Self-test: reading changes at a nanobody interface

The target is a PTS EIIB type-2 domain-containing protein, possibly one domain of a longer chain. The binder is a nanobody of 113 residues.

Target sequence: MAQILLGTVTLRIGLWRRCGTSIRKTDRRSDMTERVTKTASDVKLIVFACEAGMGSSLMGANQLKKMVKKAKLGIAVVHRPVGQLADDADVIVVHQGLAKQAREKVPTAAIVPFVLFMNDPSVKQLVATLKAGEPVVSKI
Starting binder sequence: DVQLQASGGGSVQAGGSLRLSCVASQNVLRFWTVGWYRQVPGSQRERVALIVEDQALYAGSVEGRFTISRDNAKNSIYLQMNNLKPEDSAVYYCRAVSLGSYWGQGTQVTVSS

The predicted pose of the binder on its target:
């Protein structure tokens, strides 16, 4: 059973970076599909995702890593470009403008969009949810 | 092109131990994550262990019994499995993730009571 690689590298990526760009929220009840939900104890890898080479995204990822370590959650936090996401991620923390791409690329992960690279309320809420032992529900 | 070759499976009695090995065709330090997964027929493949930035993480069902490690000089990833139980019987696959996602071909572990 080795058909986990898609085998195709035909990747269409936008020519311009969108990290830090203001994007519309999709927090609506009209989305009737069930959201991915991760039991808190099953969350081992959180991937902080943005465009490649963004210094502010690395700082955001490091802040999240520090928050997770301070909460003693036993969860790894890493940074990756959105184009390099894979299904090893349990939760993907991603700039709101890239959240749809992340959901489509890794439909098994819980997606947590952010708008601020530092001190984002949704990121703080994610850590609080995990600290409480509550399920992480994908925001899209 | 990255190739992973898993080995070390076999049959043991409950309470026994096995050590799985996975040899990569390139330097394992270049991978972002390495891990071991297992699959029982009719079920989805599940992750049992992961290394991320030298941090080892485990599924609750194997924590305290299994240990993942890597030996960068030998381009190898290991899974030491102790106190094996019949429910640990599965095909075990090593996995590495970087620019691509790569899987070994699997090695059968069978634990009898």
């Amino acid at each position: 059973m080795a058909q986990i690689l898609l085998g195709t590298v035909t990747l269409r990526i936008g020519l311009w970076r969108r990290c830090g760009t203001s994007i519309r929220k999709t927090d609506r009840r009209s989305d009737m599909t069930e959201r991915v939900t991760k039991t808190a104890s099953d969350v081992k890898l959180i991937v902080f995702a943005c465009e490649a080479g963004m210094g502010s995204s690395l700082m955001g990822a490091n802040q999240l890593k520090k928050m997770v370590k301070k909460a003693k959650l036993g969860i790894a936090v890493v940074h990756r470009p959105v184009g390099q996401l894979a299904d090893d991620a349990d939760v993907i923390v991603v700039h709101q403008g890239l959240a749809k791409q992340a959901r489509e690329k890794v439909p098994t992960a819980a997606i947590v969009p952010f708008v601020l690279f530092m001190n984002d309320p949704s990121v703080k809420q994610l850590v609080a949810t995990l600290k409480a032992g509550e399920p992480v529900v994908s925001k899209i | 092109d990255v190739q992973l070759q898993a080995s070390g499976g076999g049959s043991v009695q409950a309470g026994g131990s096995l050590r799985l090995s996975c040899v990569a065709s390139q330097n394992v330090l270049r991978f972002w994550t390495v891990g071991w997964y297992r699959q029982v027929p009719g079920s989805q493949r599940e992750r049992v262990a992961l290394i991320v930035e030298d941090q080892a993480l485990y599924a609750g069902s194997v924590e305290g019994r299994f240990t993942i490690s890597r030996d960068n000089a030998k381009n190898s990833i290991y899974l030491q499995m102790n106190n094996l139980k019949p429910e640990d019987s599965a095909v075990y696959y090593c996995r590495a993730v970087s620019l691509g996602s790569y899987w070994g071909q699997g090695t059968q572990v069978t634990v009898s009571s």

Residues are numbered sequentially along each chain as shown, not by an antibody scheme. The structures here are models, and each verdict is a computed prediction, not a measured affinity. Whether any of these designs really binds is unknown.

The site on the target mixes charge with nonpolar surface. Its loops offer the acidic residues D87, D88 and D90, along with K44 and Q84. Its strands offer L45, A76, V78 and R80, and a helix offers K65. In the starting model, the binder's R95 forms a salt bridge with the target's D87. Its R47 forms another with D90 and also hydrogen-bonds to the backbone of D88, while its E53 pairs with K65 and rests on V78. T33 hydrogen-bonds to D88. Among the less polar contacts, W32 lies against R80 and Q84, L50 and V52 against L45, Q55 against A76, L57 against K44, V97 against D88, and L99 against Q84.

Each candidate below is one change, or several made together, applied to the baseline, which is the best design so far. Try to answer before reading on.

1. Q: The candidate is Y58N + R95K + Y102E. In the baseline, Y58 in CDR2 only grazes the target's K44, R95 in CDR3 holds the salt bridge with D87, and Y102 in CDR3 has no steady contact. Do these changes confer improved recognition of the target?

A: No, predicted recognition worsens, and by a large margin; the baseline stays. The model gives no dependable placement for any of the three new side chains. R95K keeps the positive charge, so lost charge at that position cannot be the explanation. With three changes made together, the blame cannot be divided.

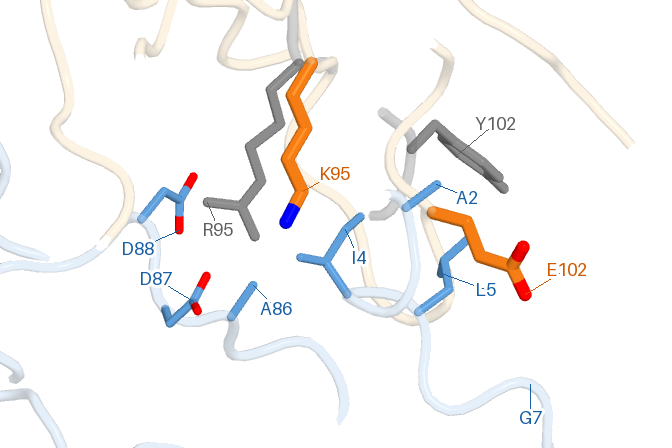
R95K and Y102E laid onto the earlier design's pose, with the old side chains gray, the new ones orange and the target's residues, including A86, D87 and D88, blue. Here and below, any dashes link polar atoms that lie close in one sampled model; only those that persist from model to model count as bonds in the text.

2. Q: The candidate is Y58I + R95S. Y58 still only grazes the target's K44, and R95 still pairs with D87. Do these changes undermine what the baseline already does well?

A: Yes, the prediction is that they undermine it badly, and the baseline stays. Neither new residue is placed with confidence. Serine has no charge to offer D87, so losing the salt bridge probably contributes, though Y58I may share the cost.

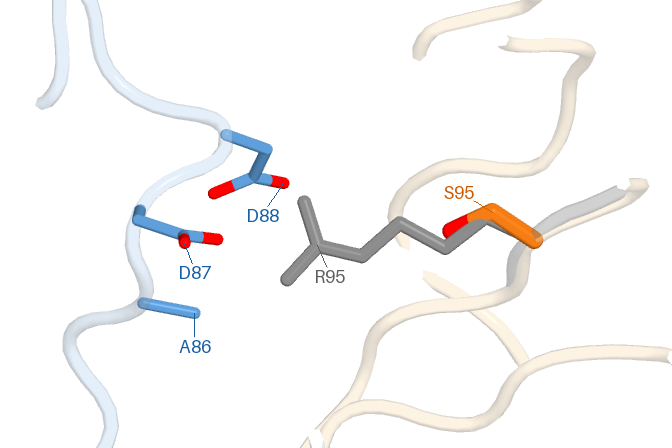
R95S laid onto the earlier design's pose, near the target's A86, D87 and D88.

3. Q: The candidate is E53L + V97N. E53 in CDR2 forms a salt bridge with the target's K65 and rests on V78; V97 in CDR3 sits against D88. Is this candidate predicted to be an improvement on the baseline?

A: No, it is predicted to be a long step backward, so the baseline is unchanged. No reliable position emerges for either L53 or N97. Leucine cannot replace the negative charge that faces K65, which is a likely part of the loss. The share due to V97N stays unknown.

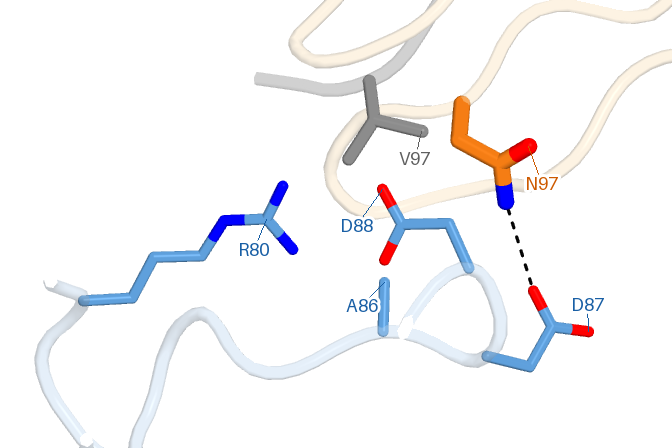
V97N beside the target's R80, A86, D87 and D88.

4. Q: The candidate is the single change T33S. T33 in CDR1 hydrogen-bonds to the target's D88. How does binding shift, if at all?

A: By prediction it doesn't shift, and the baseline is kept. S33 makes the same hydrogen bond to D88. Both side chains carry a hydroxyl group, which probably explains why the swap costs so little.

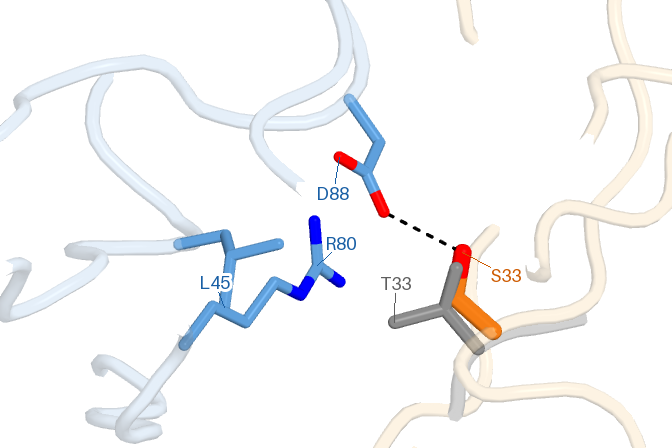
T33S near the target's L45, R80 and D88.

5. Q: The candidate is L57R + Y58Q + S101D. L57 in CDR2 packs against the target's K44, its neighbor Y58 just brushes K44, and S101 in CDR3 has no steady contact. Choose one label: beneficial, detrimental or neutral.

A: Detrimental, strongly so by prediction; the baseline stays. None of the three new residues has a trustworthy placement. L57R brings a positive charge toward the positively charged K44, so repulsion may be part of the trouble, but the other two changes cannot be cleared.

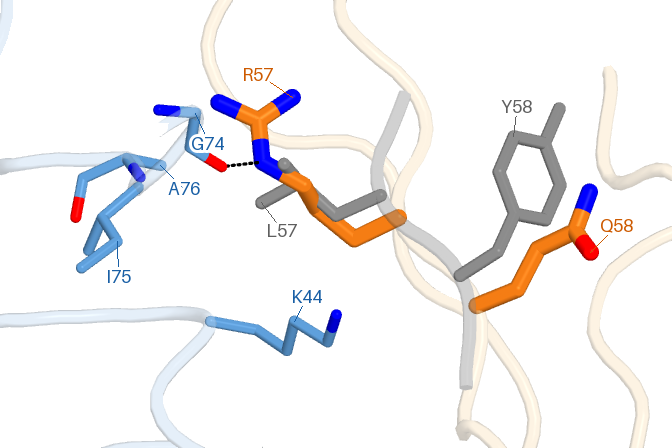
L57R and Y58Q near the target's K44, G74, I75 and A76.

6. Q: The candidate is L57M + V97K. L57 packs against the target's K44, and V97 lies against D88. What would you expect if both changes were applied?

A: Expect much weaker binding, according to the prediction, and no change of baseline. The contacts alone do not show why. M57 keeps K44 and adds A76, while K97 leaves D88 for A86. A positive charge might have been expected to suit this acidic stretch, so the result is a caution against reasoning from charge alone.

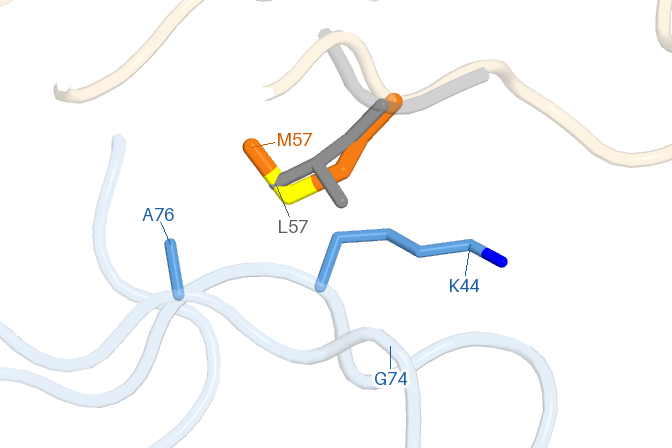
L57M near the target's K44, G74 and A76.

7. Q: The candidate is E53Q + S101P. E53 holds the salt bridge with the target's K65 and touches V78; S101 has no steady contact. Does this pair confer improved recognition?

A: No, recognition is predicted to worsen greatly, and the baseline remains. Neither new residue is confidently placed. Glutamine is close to glutamate in size but uncharged, so it cannot keep the salt bridge with K65. That probably matters, although S101P was changed at the same time.

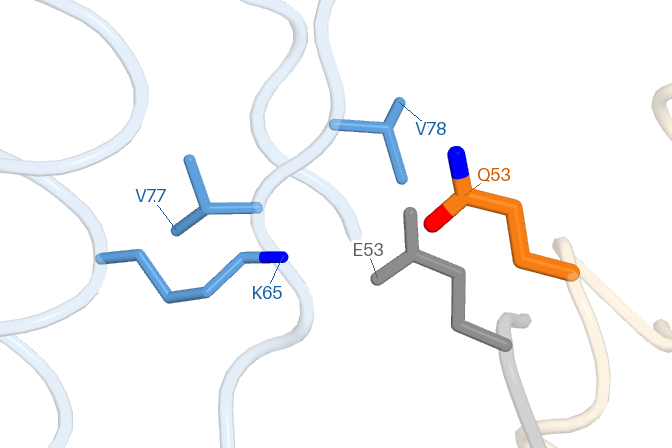
E53Q near the target's K65, V77 and V78.

8. Q: The candidate is W32L + T33S + S98T. W32 in CDR1 lies across the target's R80 and Q84, T33 hydrogen-bonds to D88, and S98 in CDR3 has no steady contact. Do these changes undermine what the baseline does well?

A: No, the candidate builds on it: predicted binding improves, and this design becomes the new baseline. L32 still packs on R80 but no longer on Q84, S33 keeps the bond to D88, T98 lightly touches A86, and the unchanged L57 now reaches A76 too. T33S made no difference alone, so the gain more likely comes from W32L, S98T or the combination. Which one is unresolved.

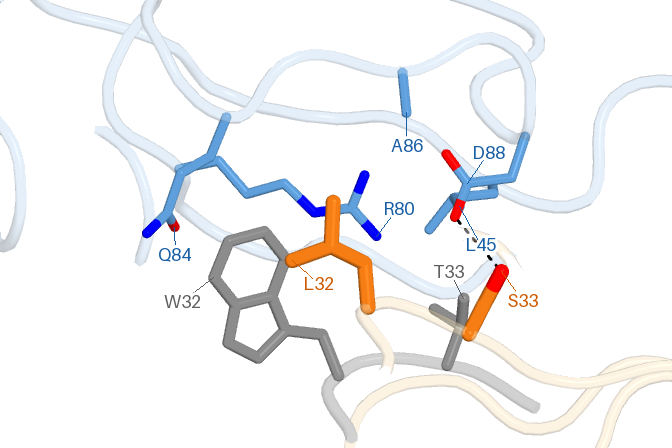
W32L and T33S near the target's L45, R80, Q84, A86 and D88.

9. Q: The candidate is V34M + A56G. Neither V34 in CDR1 nor A56 in CDR2 has a steady contact with the target. Is this candidate predicted to be an improvement on the baseline?

A: Yes, an improvement is predicted, and the design is carried forward as the baseline. Yet M34 and G56 make no steady contact either, and the binder's R47 loses its packing against the target's K44. The contacts therefore don't explain the gain. An indirect effect within the binder is possible, but nothing here demonstrates one.

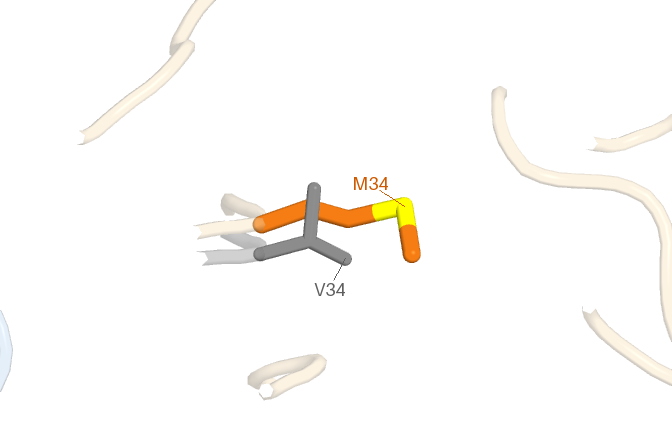
V34M, with no target residue close enough to be drawn.

10. Q: The candidate is L50W + V97T. L50 in CDR2 packs on the target's L45, and V97 packs on D88. How does binding shift, if at all?

A: It shifts sharply downward in the prediction, leaving the baseline as it was. W50 sits against K44 instead of L45, and T97 has only a slight touch on A86. V52 gains V78, but L57 loses K44. Tryptophan is much bulkier than leucine, so it may not fit the same space, though V97T could also be responsible.

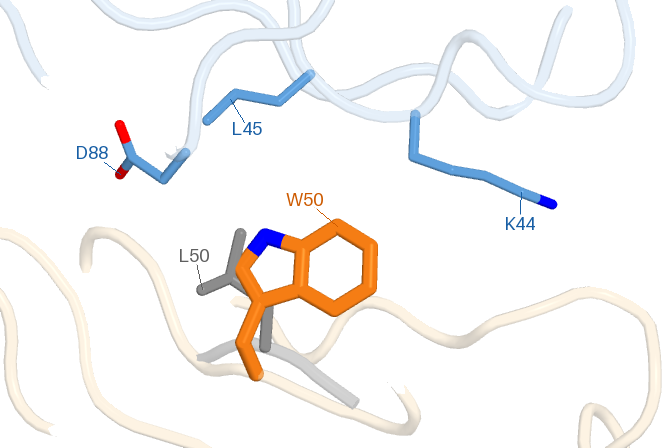
L50W with the old binder laid onto the new pose, near the target's K44, L45 and D88.

11. Q: The candidate is the single change Y58F. In the current baseline, Y58 hydrogen-bonds to the target's K44 through its own backbone. Choose one label: beneficial, detrimental or neutral.

A: Neutral, by prediction, so the baseline is not replaced. F58 makes the same backbone hydrogen bond. Phenylalanine is tyrosine without the hydroxyl group, which suggests that this group does little for binding here.

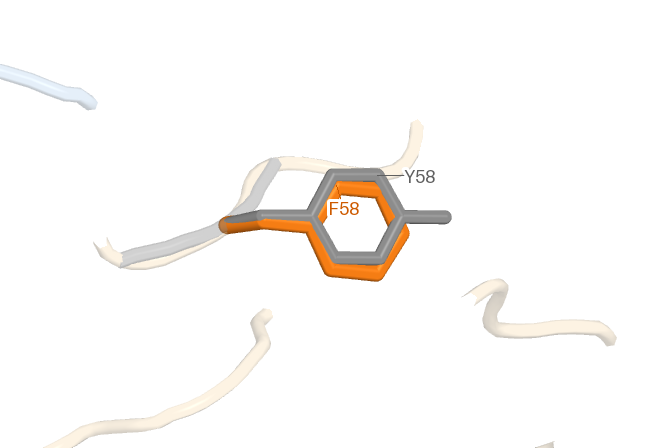
Y58F, with no target residue close enough to be drawn.

12. Q: The candidate is the single change S33P. S33, brought in with candidate 8, hydrogen-bonds to the target's D88. What would you expect if it became proline?

A: Expect much weaker binding, the prediction says; the baseline holds. P33 only skims R80 and D88, and the hydrogen bond is gone. Nearby, L32 loses R80 and Q84, and L50 trades L45 for D88, while L57 gains L45. Proline's side chain has no hydroxyl group to offer D88, a likely reason for the loss. As this is a lone change, the drop belongs to it.

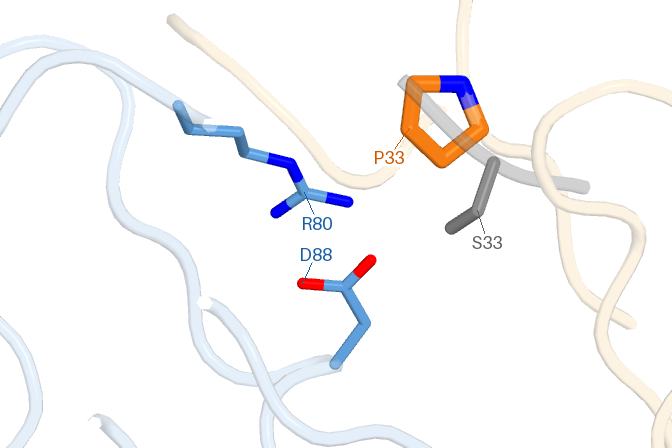
S33P near the target's R80 and D88.

13. Q: The candidate is the single change L57V. L57 now packs on the target's K44 and A76. Does the change confer improved recognition?

A: Yes, predicted recognition improves, and this design becomes the baseline. V57 keeps K44 and A76 and adds I75, while the binder's V52 gains V78. Valine is smaller than leucine but still nonpolar, so it probably suits this small nonpolar patch better. With nothing else altered, the gain can be credited to L57V.

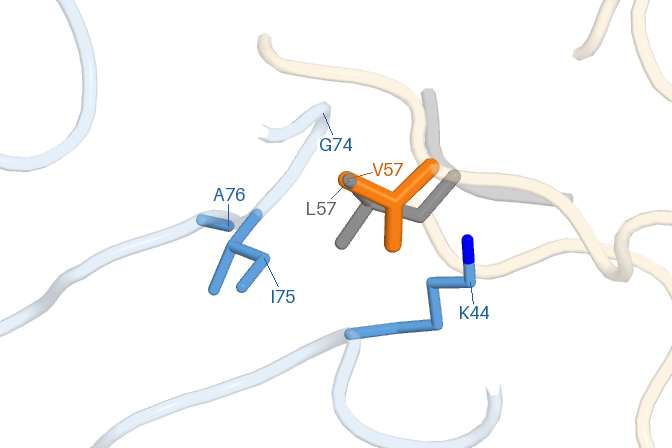
L57V near the target's K44, G74, I75 and A76.

14. Q: The candidate is V57L + V97L. V57 packs on the target's K44, I75 and A76; V97 packs on D88. Do these changes undermine what the baseline does well?

A: Yes, they are predicted to undermine it, plainly though not drastically, and the baseline stays. L57 touches K44, L45 and A76 but gives up I75, and L97 touches both A86 and D88. V57L reverses the change just seen to help alone, so it probably accounts for some of the loss. Whether V97L adds to it is unclear.

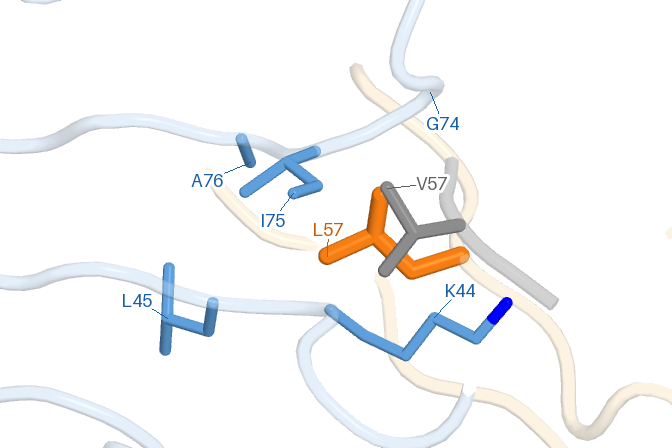
V57L near the target's K44, L45, G74, I75 and A76.

15. Q: The candidate is S33N + V57E + Y58W. S33 hydrogen-bonds to the target's D88, V57 packs on K44, I75 and A76, and Y58 makes its backbone hydrogen bond to K44. Is this candidate predicted to be an improvement on the baseline?

A: No, a large step backward is predicted, and the baseline is retained. The whole pose shifts. N33 makes only faint contact with V78, R80 and D88, E57 has no steady contact, and W58 packs on K44. The binder's D54 gains a salt bridge with K65, R47 packs on K44 and V52 on A76, but L32 loses Q84 and E53 loses V78. Charged glutamate is a poor match for the nonpolar I75 and A76, which may contribute; the three changes cannot be separated.

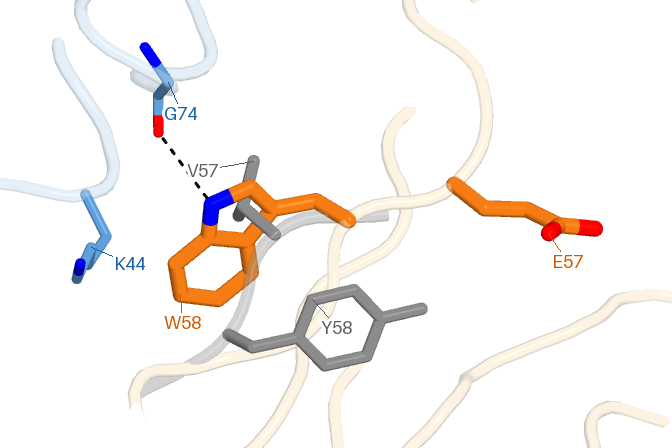
V57E and Y58W with the old binder laid onto the new pose, near the target's K44 and G74.

The best design overall is candidate 13. It differs from the start by W32L, T33S, V34M, A56G, L57V and S98T, and is predicted to bind far better than the starting design.

Final binder sequence: DVQLQASGGGSVQAGGSLRLSCVASQNVLRFLSMGWYRQVPGSQRERVALIVEDQGVYAGSVEGRFTISRDNAKNSIYLQMNNLKPEDSAVYYCRAVTLGSYWGQGTQVTVSS

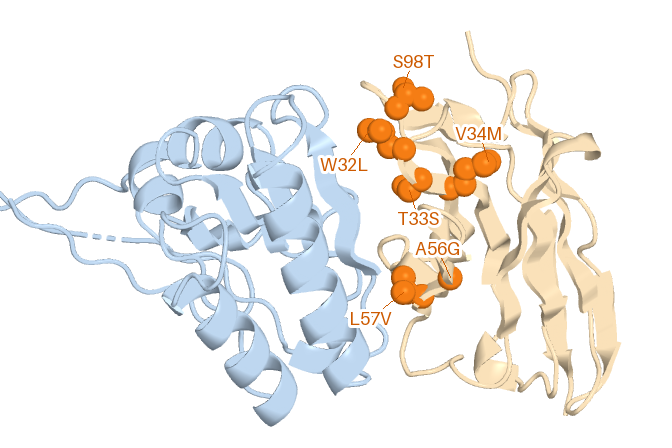
The whole final complex, with the target pale blue, the binder pale orange and the side chains that differ from the start shown as orange spheres.

What does this target want from a binder? The predictions favor matching its charges while keeping modest nonpolar side chains between them. At position 33, a small residue with a hydroxyl group suits D88: threonine and serine perform alike, and proline alone is costly. At position 57, the predictions favor valine over leucine against K44, I75 and A76. Candidates with arginine, methionine or glutamate there all fared much worse, but always alongside other changes.

Other lessons are less certain. Keeping arginine at 95, opposite D87, and glutamate at 53, opposite K65, looks prudent, since every candidate that altered either lost heavily, though never through that change alone. The same doubt covers valine at 97: asparagine, lysine, threonine and leucine all appeared in losing candidates. Leucine at 50 looks safer than tryptophan, again with a second change involved. Leucine at 32 belongs to a successful group, but its own effect is unknown. At 58, losing tyrosine's hydroxyl group appears harmless, as the contact with K44 runs through the backbone.

R47, which reaches D88 and D90, was never varied, nor were V52, Q55 and L99; keeping them is the cautious choice, not a tested one. What the predictions warn against most clearly is proline at 33. They also advise caution about removing charges that face D87 or K65, and about putting charged residues at 57. Finally, V34M + A56G is a reminder that changes away from the interface can matter in the prediction without the contacts showing why.